Biochemist: The target is an N-acetyltransferase domain-containing protein from Acidobacteriota: MSSMSAIAYRQACKSDIPAMARLRSLEWGEENYWRNRIDGYMDCKFHPQHGLKQRVVFVAVQTNFMVGFVAGHLTRRNDCDGELEWINVIPSRRGSGVALELLRRLAEWFAEHGARRICVDVDPANTAARRFYTKHGAGDLNRHWLVWDDISVVLAS

The starting nanobody, numbered sequentially rather than by an antibody scheme, is: EVQLVESGGGLVRAGGSLRLSCAASLRDDFYGYYYAGWFRQDPGKEREFVAAIKVYKGSTSYPDSVKGRFTISKDNARNAVYLQMNNLKPEDTAVYYCAVSDHHSFDVDDIDYWGQGTQVTVSS

Structural biologist: The structures and effects we discuss are a model's predictions, plausible but unconfirmed by experiment.

Biochemist: What does Y56K, in the binder's CDR2, do?

Structural biologist: Predicted affinity stays about level, so the starting design remains the parent sequence. The lysine lies against target W28, but the starting design has no reliable placement to compare with.

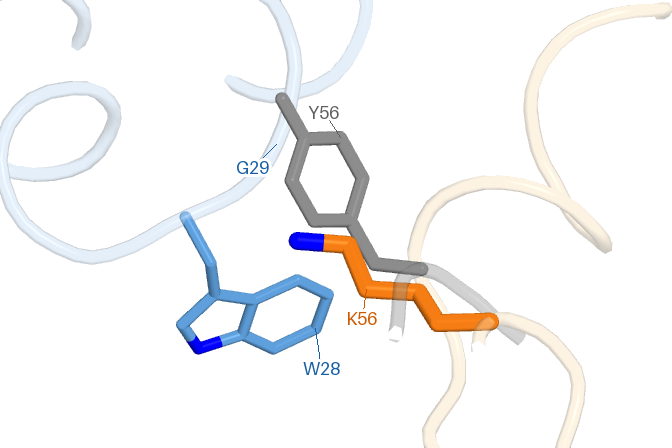
Y56K near target W28 and G29, with the old side chain gray, the new one orange and target residues blue. These views use one predicted model apiece and draw its polar contacts as dashes; the text follows the consensus of the predictions, so the two can differ.

Biochemist: And D102E, in CDR3?

Structural biologist: This mutant comes out ahead in the prediction and becomes the parent sequence. Where the aspartate's placement was uncertain, glutamate rests against target R37 and forms a salt bridge with it. The extra methylene may provide the necessary reach, though the like charge of target E85 is close.

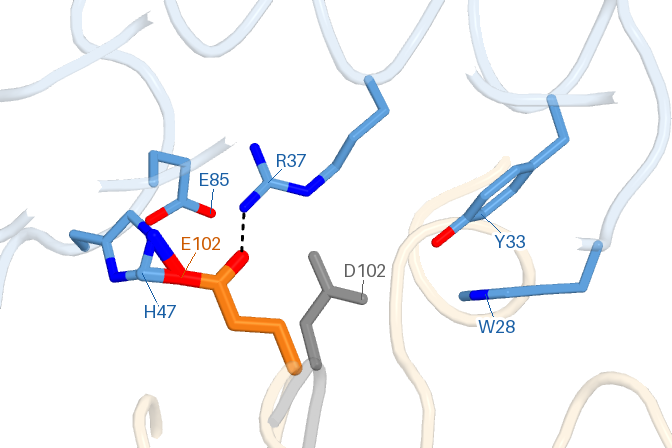
D102E among target W28, Y33, R37, H47 and E85.

Biochemist: What about H104K, in the same loop?

Structural biologist: Predicted affinity falls sharply, so histidine stays. It nestles against target D121, V122, D123 and H144, hydrogen bonding to D121 and the backbone of D123. With lysine, the binder has no dependable placement, suggesting that a flexible positive chain cannot replace the ring, even beside acidic residues.

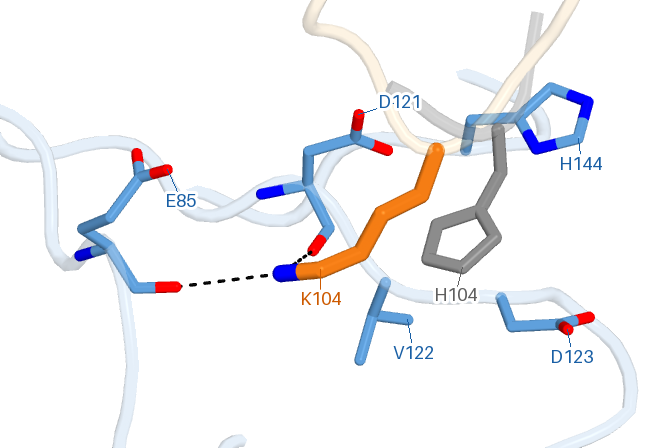
H104K with target E85, D121, V122, D123 and H144.

Biochemist: How does D28Q, in CDR1, fare?

Structural biologist: It is expected to bind about as well, and is not kept. The aspartate has no consistent partner, and glutamine only grazes target N32, Y33 and N36.

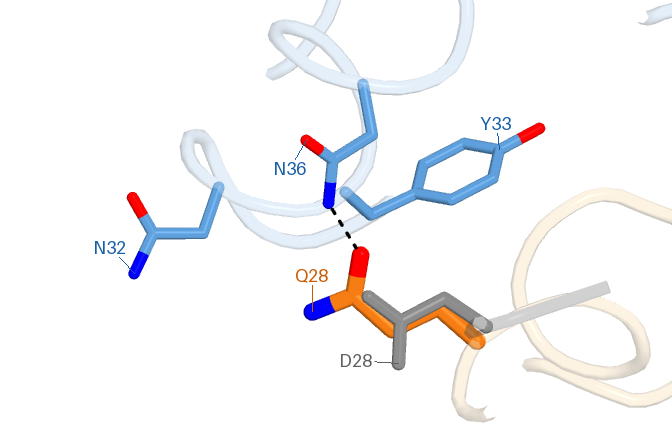
D28Q beside target N32, Y33 and N36.

Biochemist: Back in CDR3, what happens with H103R?

Structural biologist: It is predicted to improve binding and joins the parent sequence. Both side chains lie against target R77, D121 and W145. Arginine gives up a hydrogen bond to R77 but forms salt bridges with target E83 and E85, which probably outweigh repulsion from target R37 and R77. Elsewhere, binder D112 gains a backbone-to-backbone hydrogen bond with target Q49, while binder Y113 leaves target F46.

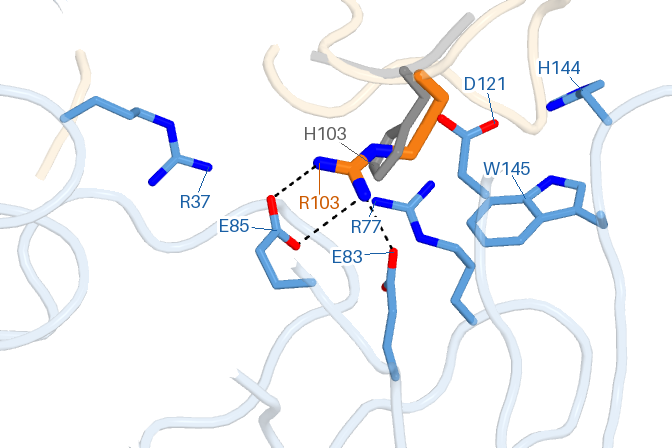
H103R amid target R37, R77, E83, E85, D121 and W145.

Biochemist: And D110N, further along that loop?

Structural biologist: The mutant is expected to be a weaker binder and is dropped. Aspartate hydrogen bonds to target H144 and W145, whereas asparagine holds only W145, so the carboxylate seems the better acceptor here. Binder H104 also loses its packing against H144, and binder I111 its backbone hydrogen bond to target Q49.

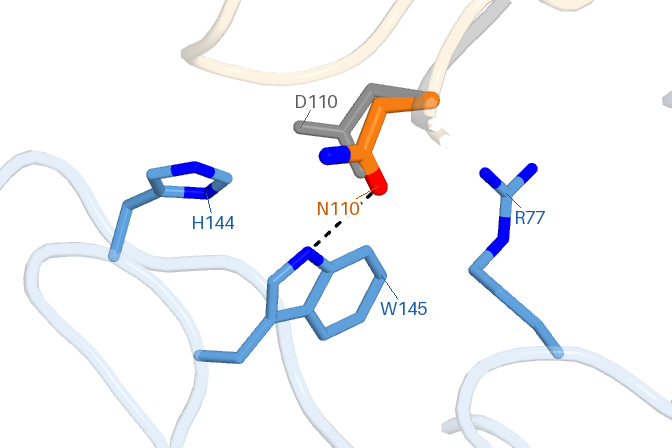
D110N with target R77, H144 and W145.

Biochemist: What does I111L do next door?

Structural biologist: The prediction is essentially a tie, so isoleucine stays. Its backbone hydrogen bond to target Q49 gives way to a glancing contact. Possibly in compensation, binder S105 gains a hydrogen bond to target H144, and binder R103 is no longer near the like charge of target R37.

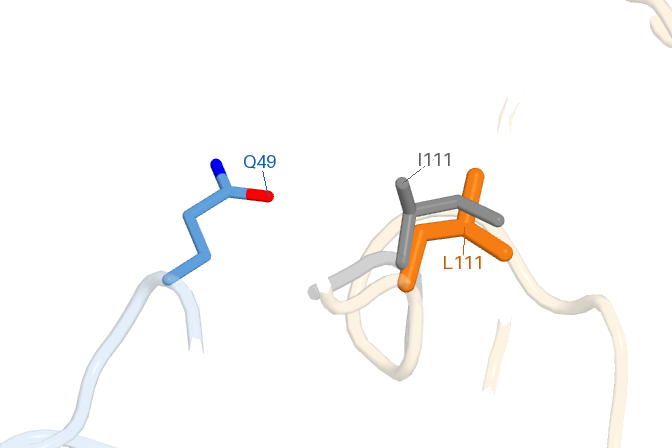
I111L next to target Q49.

Biochemist: How about Y33L+S105H, spanning CDR1 and CDR3?

Structural biologist: The pair comes out behind in the prediction, and neither is kept. Binder Y33 has no stable contact, and leucine merely brushes target W28 and Y33. Residue 105 sits against target H144 either way. However, binder H104 loses its packing with H144, and binder I111 and D112 lose their backbone hydrogen bonds to target Q49. A bulkier residue 105 might disturb the loop, but either mutation could be responsible.

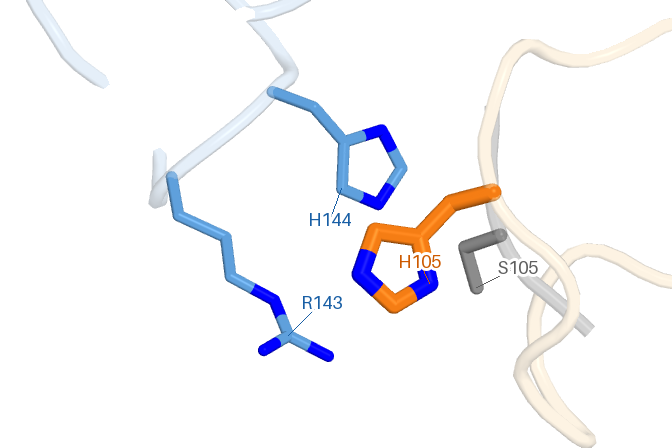
S105H near target R143 and H144.

Biochemist: And Y56K+V108R, in CDR2 and CDR3?

Structural biologist: Predicted affinity rises, and both enter the parent sequence. Lysine leans on target W28 as tyrosine does, while arginine skims target Q49 where valine had no lasting contact. Binder E1 gains a backbone hydrogen bond with target K45, binder H104 reaches target P124, and binder Y31 replaces Y34 in packing against W28. The benefit may come from this wider adjustment. Y56K alone was neutral in an earlier background, so neither mutation can take the credit.

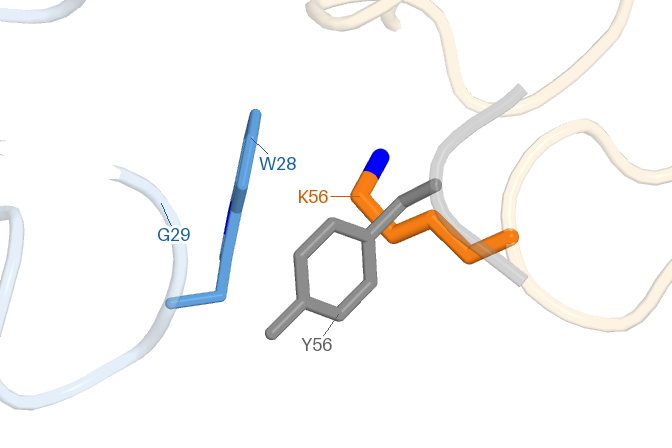
Y56K, from the double mutant, with target W28 and G29.

Biochemist: What does H104T do in CDR3?

Structural biologist: It is predicted to impair binding severely, so histidine is retained. Threonine still hydrogen bonds to target D121 and adds bonds to H144, but loses the bond to the D123 backbone and the packing against P124 and H144. Binder Y31 lets go of target W28 and E30, and binder E1 of target K45, although binder E102 gains contacts with target Y33 and R37. Extra hydrogen bonds apparently cannot replace the ring's fit.

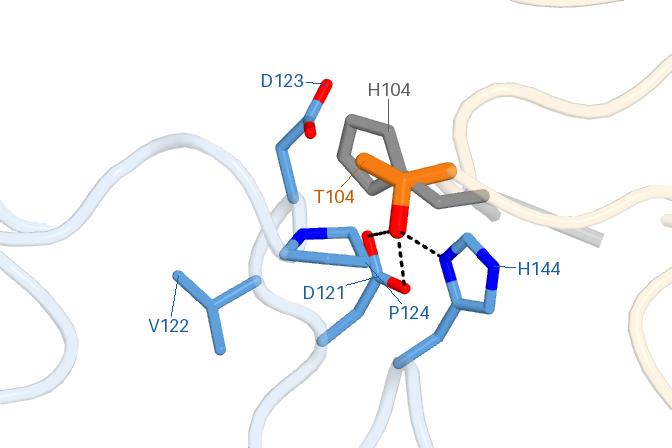
H104T among target D121, V122, D123, P124 and H144.

Biochemist: And the neighboring S105G?

Structural biologist: This mutant is expected to be a stronger binder and becomes the parent sequence. Serine rests on target H144, which glycine hardly reaches, and binder D110 now packs there. The backbone of binder D109 switches its hydrogen bond from target H50 to R77, and binder E1 loses its bond to target K45. Glycine's small size or backbone freedom may let the loop settle better.

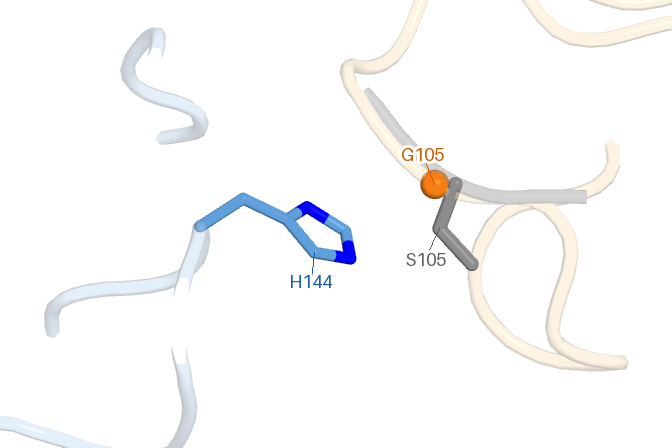
S105G beside target H144.

Biochemist: What about Y34S, in CDR1?

Structural biologist: Predicted affinity hardly moves, and the parent sequence stands. Tyrosine hydrogen bonds to target W28 while serine finds no regular partner, so that bond appears dispensable.

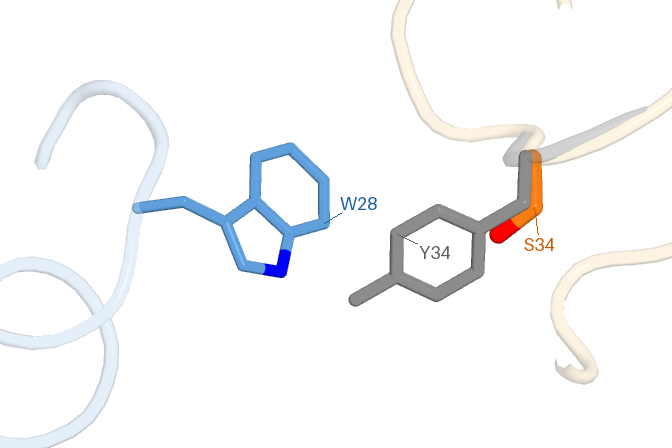
Y34S near target W28.

Biochemist: How does G105T, in CDR3, compare?

Structural biologist: It comes out far behind in the prediction, so glycine stays. Threonine presses against target H144, which glycine only brushes. Binder Y31 loses its packing with target W28 and Y33 and its hydrogen bond to the E30 backbone. New contacts, from binder V2 to target F46 and from binder Y34 and the Y31 backbone to W28, do not make up for it. A branched side chain here may shift how the whole binder sits.

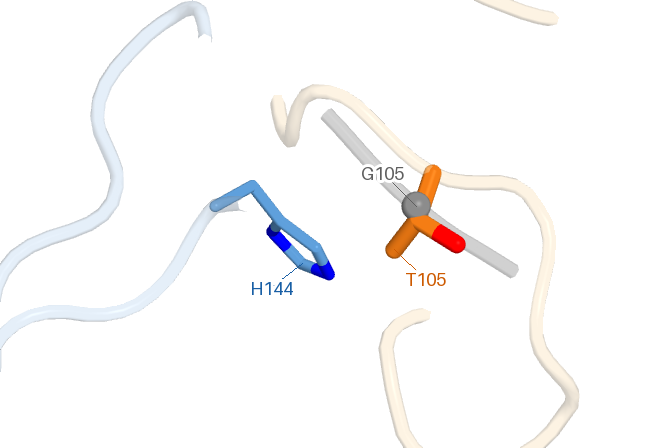
G105T with target H144.

Biochemist: And I111Y, in the same loop?

Structural biologist: Predicted affinity falls, and the mutation is discarded. Isoleucine lightly touches target H50 and R77, and tyrosine is just as marginal at Q49 and R77, which explains little. The cost may lie further away, where binder R27 loses its packing with target F46, and binder K56 with target W28.

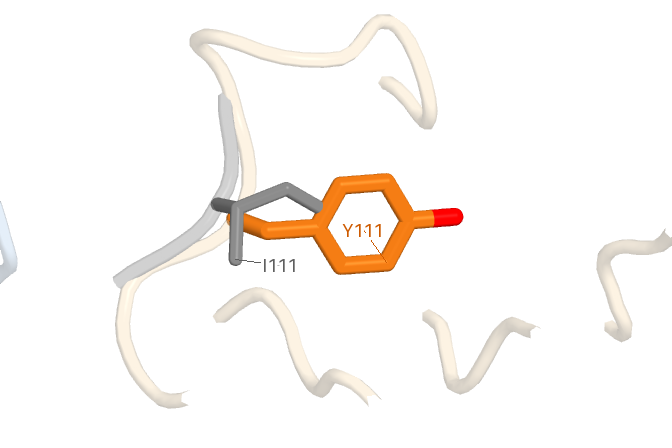
I111Y, with no target residue close enough to draw.

Biochemist: What does L26M, in CDR1, do?

Structural biologist: Binding is predicted to be much the same, so leucine remains. Neither residue engages the target consistently. Binder W114 gains a hydrogen bond to target Q49, while binder R27 slips off target F46.

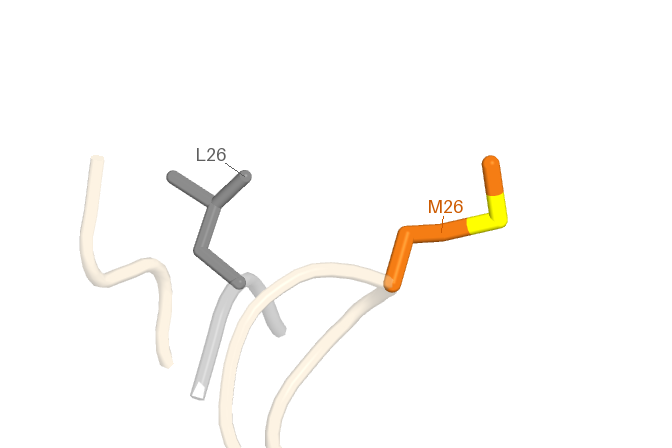
L26M, with the old binder laid onto the new pose and no target residue near enough to draw.

Biochemist: Which design is best overall?

Structural biologist: The one carrying Y56K+D102E+H103R+S105G+V108R. It is expected to be a far stronger binder than the starting design, and its interface is modelled with confidence. Its sequence is: EVQLVESGGGLVRAGGSLRLSCAASLRDDFYGYYYAGWFRQDPGKEREFVAAIKVKKGSTSYPDSVKGRFTISKDNARNAVYLQMNNLKPEDTAVYYCAVSERHGFDRDDIDYWGQGTQVTVSS

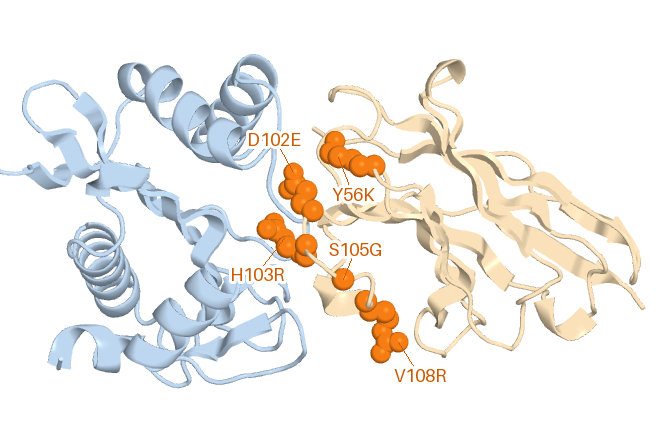
The final complex, with the target pale blue, the binder pale orange and side chains that differ from the start as orange spheres.

Biochemist: So what does this target want from a binder?

Structural biologist: The predictions favor an interface led by CDR3. They prefer glutamate at 102 facing target R37, arginine at 103 bridging to target E83 and E85, and histidine at 104 fitted against target D121 through P124 and H144. Glycine suits 105, and aspartate at 110 bonds to target H144 and W145.

In support, binder D109 and D112 engage target R77, and binder D112 through W114 run along target H47 through Q49. Binder Y31 and K56 cover target W28, while binder R27 meets target Y33 and F46. Of these supporting positions, only 56 is varied, so the others' preferences remain open.

The substitutions at binder 26, 28 and 34 make little predicted difference. The predictions argue against lysine or threonine at 104, added bulk at 105, neutralizing 110 to asparagine, and tyrosine at 111.